# Antibody replacements against a heavy-metal-associated domain-containing protein

The target is the heavy-metal-associated domain-containing protein of Staphylococcus auricularis.

Target sequence: MKQTKTIYLEPVKDQTEGEHIETTLTHLIGADRVAFNDNPDEIEIEFDTPMNLNTLEKTVYDLGCTVLY

Starting antibody Fv, with heavy (HC) and light (LC) chains each numbered sequentially: VH: EVQLQQSGPELVKPGASVKISCKASGYDFIDKGMNWMKQSPEKSLEWIGEINPKFLRTTDNQKFKAKATLTVDKSSSTAYMQLKSLTSEDSAVYYCARVPFKYWGQGTSVTVSS VL: DIVLTQSPASLAVSLGQRATISCRASESVIFYGFDVLQWYQQKPGQPPKVLIYAATYLQSGVPARFSGSGSGTDFSLNIHPVEEDDIAMYFCQQQKPFPYTFGGGTKLEIK

This is the structural model for those sequences.
Amino acid sequence: MKQTKTIYLEPVKDQTEGEHIETTLTHLIGADRVAFNDNPDEIEIEFDTPMNLNTLEKTVYDLGCTVLY
Amino acid sequence: EVQLQQSGPELVKPGASVKISCKASGYDFIDKGMNWMKQSPEKSLEWIGEINPKFLRTTDNQKFKAKATLTVDKSSSTAYMQLKSLTSEDSAVYYCARVPFKYWGQGTSVTVSS
Amino acid sequence: DIVLTQSPASLAVSLGQRATISCRASESVIFYGFDVLQWYQQKPGQPPKVLIYAATYLQSGVPARFSGSGSGTDFSLNIHPVEEDDIAMYFCQQQKPFPYTFGGGTKLEIK
Repeated sequence: MKQTKTIYLEPVKDQTEGEHIETTLTHLIGADRVAFNDNPDEIEIEFDTPMNLNTLEKTVYDLGCTVLY
Repeated sequence: EVQLQQSGPELVKPGASVKISCKASGYDFIDKGMNWMKQSPEKSLEWIGEINPKFLRTTDNQKFKAKATLTVDKSSSTAYMQLKSLTSEDSAVYYCARVPFKYWGQGTSVTVSS
Repeated sequence: DIVLTQSPASLAVSLGQRATISCRASESVIFYGFDVLQWYQQKPGQPPKVLIYAATYLQSGVPARFSGSGSGTDFSLNIHPVEEDDIAMYFCQQQKPFPYTFGGGTKLEIK
């Protein structure tokens, strides 16, 4: 039910962009914790139902980031 | 378990200020925004604003921007709301709540006596 | 601001029957693919207690006789069968940042 996943992306440009992404993601239904680790290219997300990884990745994409696979 | 413990009731005179506390436990305080709501006896709940304790940023309901100031103390995992220039219209129960709004404080009654 | 209009303002229902409370939003409450509409129960002297989140999801620990339905702008809370413990105020609330807004409430009584 509760999951922790890492989304890999092209590095965010600066601290302001990173804060915007974290703030937006933490307001999504079921997103419990969102943090860039020590890297601007990795977002660790702790989430629960109804949230899912596909929606999280799409949201990151919609915020203007390039999600890598 | 997540708990939000608010400070006790306040009886104050018009024109005064009051500072209400909300102590959080059972989770990492910086992980989620802390929100404040007002409930008057004859009105629905109203959202006052949110403070992000990680980045120390606030988003205020424009209606309350001149009335309420939101702050946090990360070291004690405590959020604060200061209400200033109190009038009888500010008499209400005030709640803190964490996003998502499953977790609410017990409420703090503020009575402004004329 | 998204205005939430609840109806009815007051509802009296016989024990064992169905109670239906409506919440209509002035605009869509869809936020990144989810209807961010919650239902709360509030008893005197207590904070609101969430019953339903994301329009249709039952909160853990809430009896299955509570259910939520609807999408976009029109939502309903159903209580079936109604029990004496259900005497309370009920509120809808939307969590589309920002501002968050609440419905005006519905008082449920037993006939």

Every structure and binding effect described here is computed rather than measured.

## Variant 1

HC E50 packs against and hydrogen-bonds to target H27, while HC F55 rests on target E19 and E22. With HC E50D and HC F55T, is predicted binding tighter, looser or the same?

Result: Looser, so the starting design remains the reference. HC D50 keeps the hydrogen bond without the packing, HC T55 only grazes target E22, and HC K54 loses its salt bridge to that glutamate. The smaller side chains probably cover this helix less well.

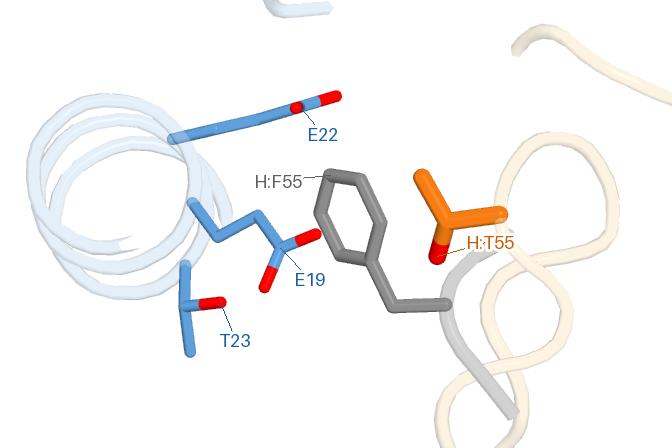
HC F55T near target E19, E22 and T23, with the old side chain gray, the new one orange and target residues blue. Dashes in these pictures mark polar contacts in a single prediction; a bond that most other predictions lack is treated as absent in the text.

## Variant 2

HC E50 engages target H27, HC N52 grazes target T23, and LC Y32 lies against target T24, L28 and T59. Following HC E50D, HC N52F and LC Y32F, how does predicted binding compare with the reference?

Result: It is worse. HC F52 reaches target T26, but packing is lost between HC D50 and target H27, and between LC F32 and target T24. Aspartate may be too short here, although neither variant containing it tests it alone.

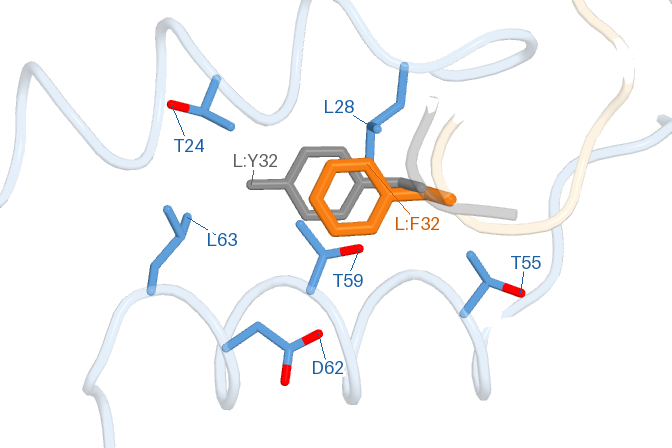
LC Y32F near target T24, L28 and T59.

## Variant 3

HC P100 has no steady target contact, and LC F31 sits against target H27 and L28. Do HC P100N and LC F31W improve predicted binding over the reference?

Result: Yes, and this becomes the reference. LC W31 retains both contacts and adds target T24, while HC N100 brushes the stretch around target H27. HC V99 also settles against that histidine. Broader coverage of the helix end may explain the pair's gain.

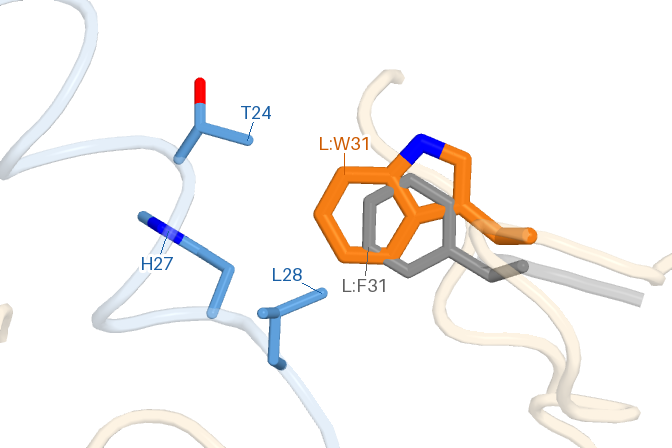
LC F31W beside target T24, H27 and L28.

## Variant 4

HC D31 touches target R33, HC F55 covers target E19 and E22, and HC K102 makes no lasting contact. What is the predicted effect of HC D31L, HC F55Y and HC K102N on binding?

Result: Negative. Yet HC L31 adds target A35, and the HC Y55 hydroxyl hydrogen-bonds to target E22. HC K32 trades a backbone bond at target A31 for bonds with target D32. These mostly added contacts do not explain the decline.

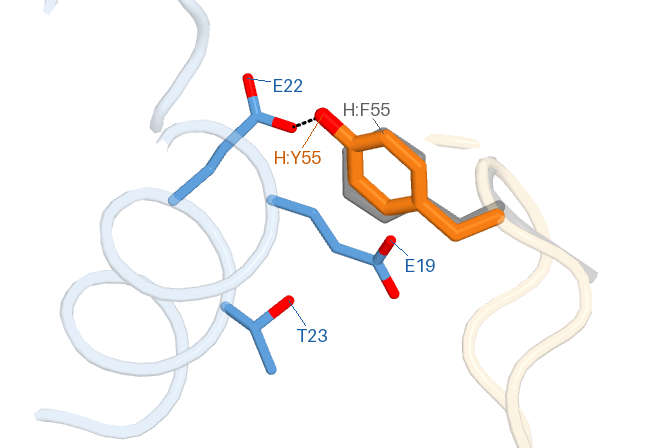
HC F55Y beside target E19, E22 and T23.

## Variant 5

HC D31 rests on target R33, LC V36 meets target I29, and LC Y100 skims target H27. What is the verdict on HC D31G, LC V36I and LC Y100F: tighter, looser or unchanged predicted binding?

Result: Looser. Both LC positions keep their contacts, but HC G31, lacking a side chain, lets go of target R33. That loss is a plausible cause.

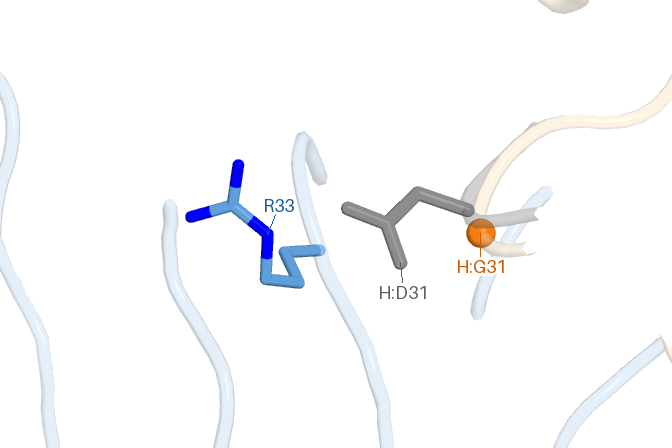
HC D31G beside target R33.

## Variant 6

HC N100 lightly touches the region around target H27, HC K102 has no steady partner, and LC W31 spans target T24, H27 and L28. Following HC N100G, HC K102G and LC W31F, how does the binder compare with the reference?

Result: It is predicted to bind comparably, and the reference stays. Neither glycine holds the target, and LC F31 loses target T24. That contact seems dispensable in this combination, which cautions against crediting tryptophan alone for variant 3.

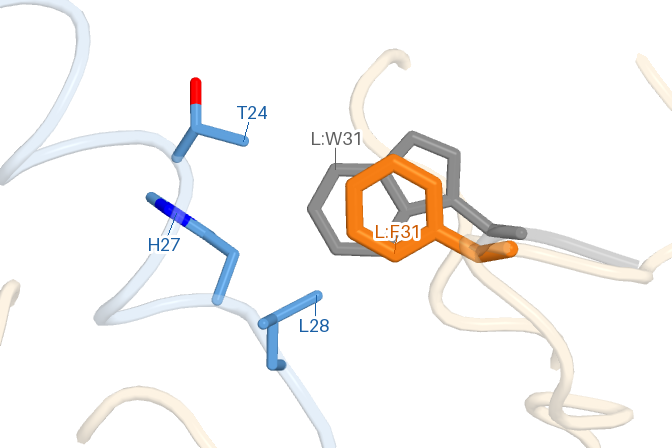
LC W31F beside target T24, H27 and L28.

## Variant 7

HC D31 meets target R33, LC Y32 covers target T24, L28 and T59, and LC Q59 has no stable contact. Compared with the reference, does the version with HC D31Y, LC Y32F and LC Q59K have improved predicted binding?

Result: No, it is on a par and is not carried forward. HC Y31 adds a hydrogen bond to target R33, LC F32 preserves the packing, and LC K59 stays unengaged. The ring at LC 32 may matter more than its hydroxyl.

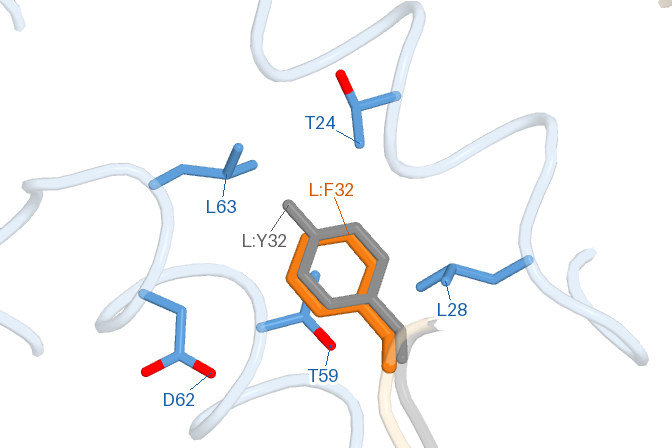
LC Y32F among target T24, L28, T59, D62 and L63.

## Variant 8

HC F55 lies on target E19 and E22, while LC Q95 lacks a steady contact. How do HC F55Y and LC Q95L affect predicted binding?

Result: Negatively. HC Y55 again hydrogen-bonds to target E22, LC L95 remains unengaged, and HC K32 shifts its backbone bond from target A31 to D32. The contacts offer no clear cause, but an extra hydrogen bond evidently does not guarantee a gain.

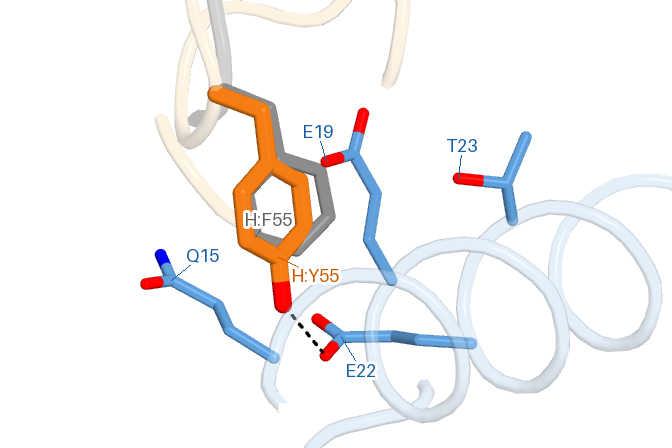
HC F55Y near target Q15, E19, E22 and T23.

## Variant 9

HC D31 touches target R33, HC G33 makes no lasting contact, and HC F55 covers target E19 and E22. Do HC D31L, HC G33P and HC F55Y make predicted binding tighter, looser or the same?

Result: Tighter, and all three enter the reference. HC P33 packs against target T26, HC L31 adds target A35, and HC Y55 bonds to target E22. The latter two replacements also appear in the unsuccessful variant 4, so proline may make the difference by filling space and stiffening its loop. However, variant 4 also carries HC K102N, so the comparison does not isolate proline.

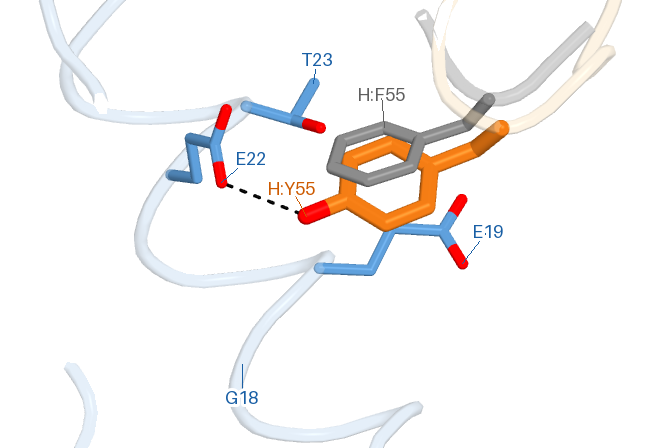
HC F55Y near target G18, E19, E22 and T23.

## Variant 10

HC E50 hydrogen-bonds to target H27, HC R57 forms a salt bridge with target E19, and LC Y57 rests on target T49 and P50. After HC E50H, HC R57Y and LC Y57M, how does predicted binding compare with the reference?

Result: It is far worse. HC H50 touches target H27 without the hydrogen bond, HC Y57 loses steady contact, and LC M57 keeps only target P50. Removing both polar anchors probably accounts for much of the drop.

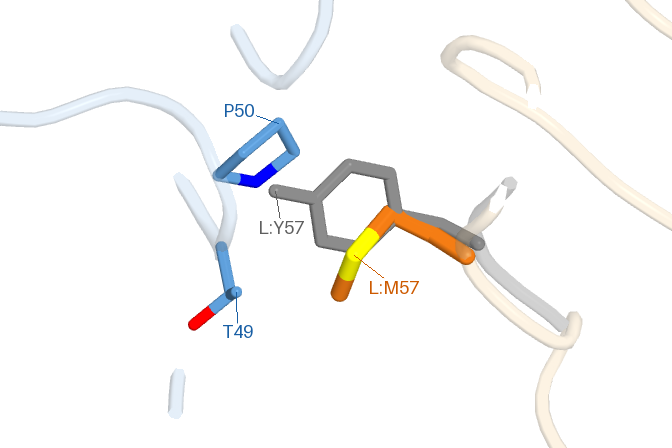
LC Y57M beside target T49 and P50.

## Variant 11

HC K54 packs and pairs its charge with target E22, LC Y57 covers target T49 and P50, and LC Y100 grazes target H27. Do HC K54S, LC Y57V and LC Y100M improve on the reference?

Result: No, predicted binding declines sharply. HC S54 cannot make the salt bridge, LC V57 no longer holds the target loop, and LC M100 still only grazes target H27. New packing around target I29 apparently cannot make up for these losses.

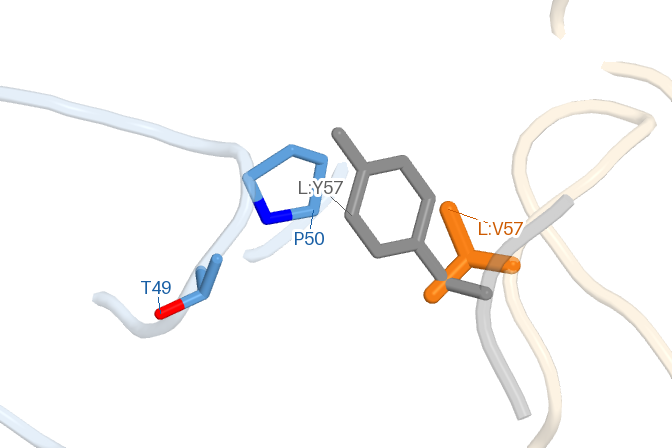
LC Y57V beside target T49 and P50.

## Variant 12

HC K102 has no steady contact, while LC Q95 and LC P97 just brush target I29 and H27, respectively. What is the predicted effect of HC K102N, LC Q95L and LC P97K on binding?

Result: Positive, making this the reference. None of the new side chains holds the target. Elsewhere, HC N52 gains a hydrogen bond to target T23, and LC F34 and LC Y53 close onto target I29, although other contacts go, including the salt bridge from HC K32 to target D32. The benefit may be indirect, through loop positioning, and cannot be assigned to one replacement.

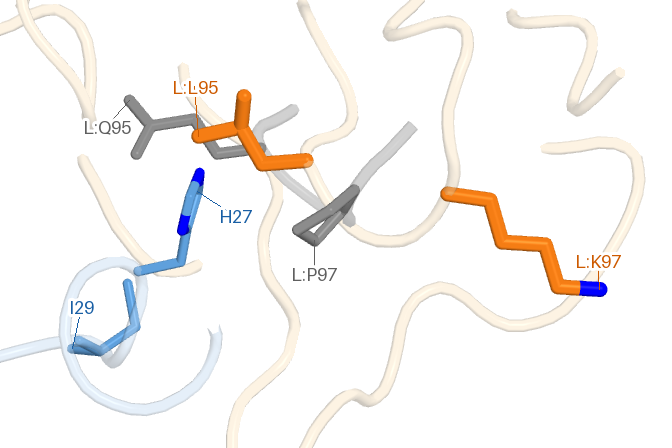
LC Q95L and LC P97K near target H27 and I29.

## Variant 13

HC K54 pairs with target E22, HC N100 skims target T26, H27 and L28, and LC Y32 covers target T24, L28 and T59. With HC K54D, HC N100V and LC Y32I, is predicted binding tighter, looser or the same?

Result: Much looser. The complex cannot be modelled reliably, so its contacts are unknown. Repulsion between aspartate and target E22, and loss of the aromatic ring at LC 32, are reasonable suspects.

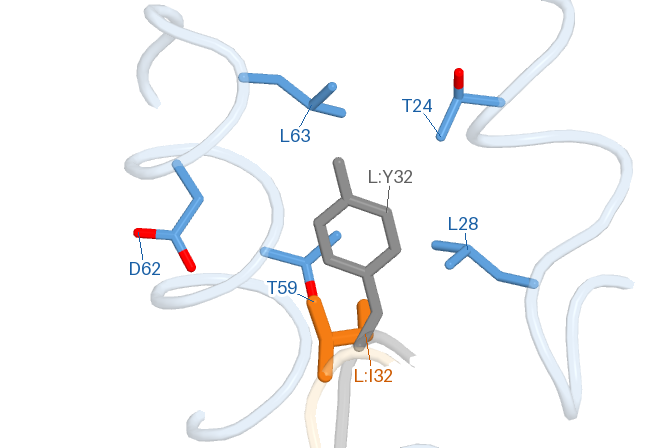
LC Y32I, overlaid on the earlier design's pose, near target T24, L28 and T59.

## Variant 14

HC L31 lies against target R33 and A35, while HC Y55 covers target E19 and E22 and hydrogen-bonds to the latter. Following HC L31W and HC Y55E, how does the binder compare with the reference?

Result: It is predicted to bind far worse. HC W31 adds target V34, but HC E55 gives up the ring's contacts and puts a negative charge near target E22. Repulsion and lost packing likely outweigh any benefit from tryptophan.

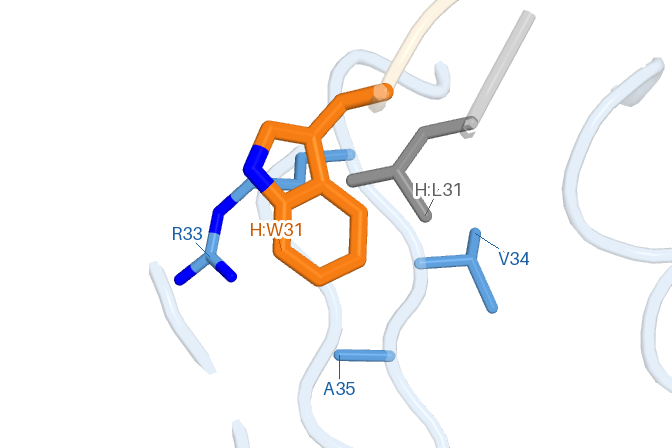
HC L31W beside target R33, V34 and A35.

## Variant 15

HC L31 meets target R33 and A35, HC Y55 engages target E19 and E22, and HC V99 touches target H27. Do HC L31Y, HC Y55F and HC V99L improve predicted binding over the reference?

Result: No, it declines. HC Y31 bonds to target R33 but leaves target A35, and HC L99 adds target T26. Hydrogen bonds disappear between HC 55 and target E22, and between HC N52 and target T23. The losses seem to outweigh the additions.

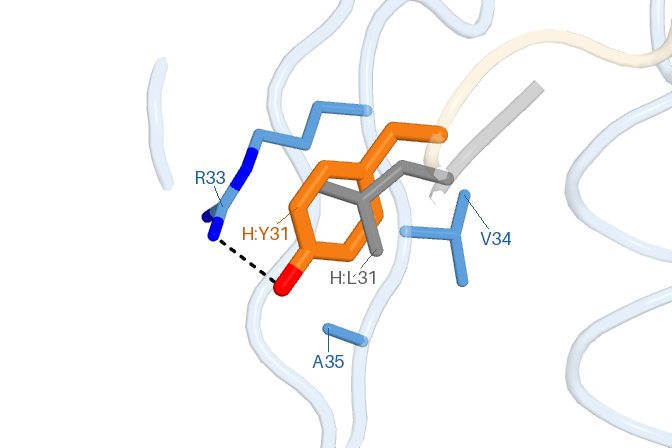
HC L31Y beside target R33, V34 and A35.

## Variant 16

LC Y32 lies across target T24, L28 and T59, and LC Y100 lightly touches target H27. What do LC Y32M and LC Y100F do to predicted binding?

Result: Negative, and strongly so. LC M32 loses target T24 and LC Y53 loses target P50, although LC F100 sits more firmly on target H27. Flexible methionine may substitute poorly for a flat ring. Still, every variant replacing LC Y100 also fares worse, so that change may contribute.

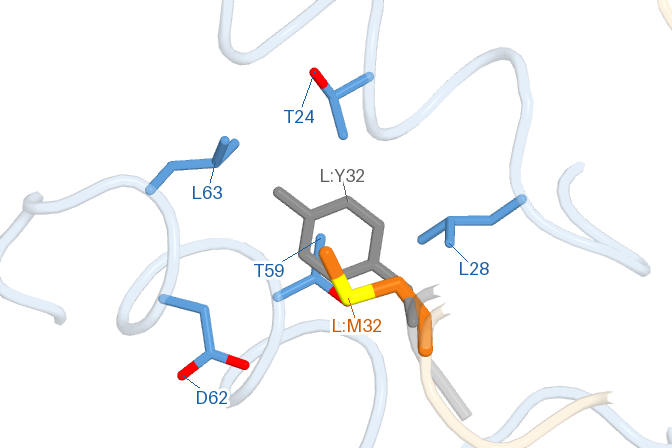
LC Y32M near target T24, L28 and T59.

## Variant 17

HC L31 touches target R33 and A35, HC Y55 engages target E19 and E22, and LC W31 spans target T24, H27 and L28. What is the verdict on HC L31Y, HC Y55F and LC W31F: tighter, looser or unchanged predicted binding?

Result: Looser. HC Y31 again trades target A35 for a bond to target R33, the hydrogen bonds to target E22 and T23 vanish, and LC F31 loses target T24. The resemblance to variant 15 suggests that the shared HC pair is unfavorable here.

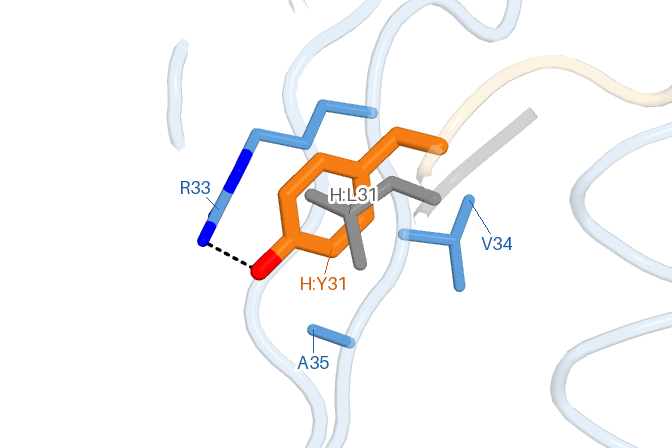
HC L31Y near target R33, V34 and A35.

## What the predictions favor

Variant 12 is the best design overall, with far better predicted binding than the start. It carries HC D31L, G33P, F55Y, P100N and K102N, together with LC F31W, Q95L and P97K.

Final sequence: VH: EVQLQQSGPELVKPGASVKISCKASGYDFILKPMNWMKQSPEKSLEWIGEINPKYLRTTDNQKFKAKATLTVDKSSSTAYMQLKSLTSEDSAVYYCARVNFNYWGQGTSVTVSS VL: DIVLTQSPASLAVSLGQRATISCRASESVIWYGFDVLQWYQQKPGQPPKVLIYAATYLQSGVPARFSGSGSGTDFSLNIHPVEEDDIAMYFCQQLKKFPYTFGGGTKLEIK

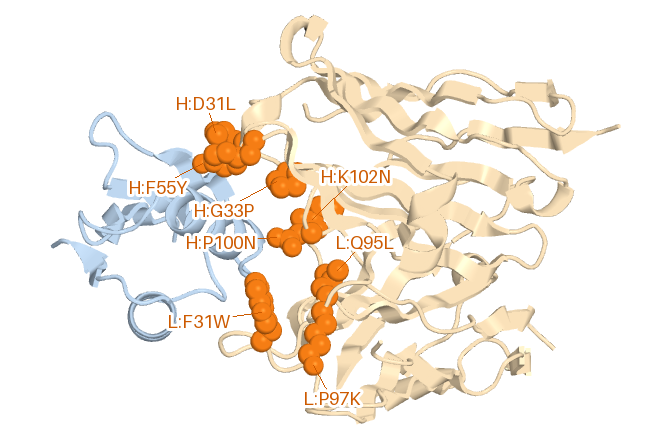
The final complex, with the target pale blue, the binder pale orange and side chains that differ from the start as orange spheres.

Because replacements come in groups, preferences at single positions are inferences. At the acidic target E19 and E22, the predictions favor positive charges at HC 54 and HC 57, with an aromatic ring at HC 55. Tyrosine there is part of a gain only alongside leucine at HC 31, on the target strand, and proline at HC 33, against target T26. Along the same helix, they favor hydrogen bonds from HC N52 to target T23 and from a full-length glutamate at HC 50 to target H27.

On the light chain, they favor aromatic rings at LC 31 and LC 32 around target T24 and L28, and tyrosine at LC 57 against target P50. LC F34, LC V36 and LC Y53 supply nonpolar packing around target I29.

The predictions argue against acidic side chains facing target E22, removing the salt bridges to that helix, and exchanging interface rings for nonaromatic side chains.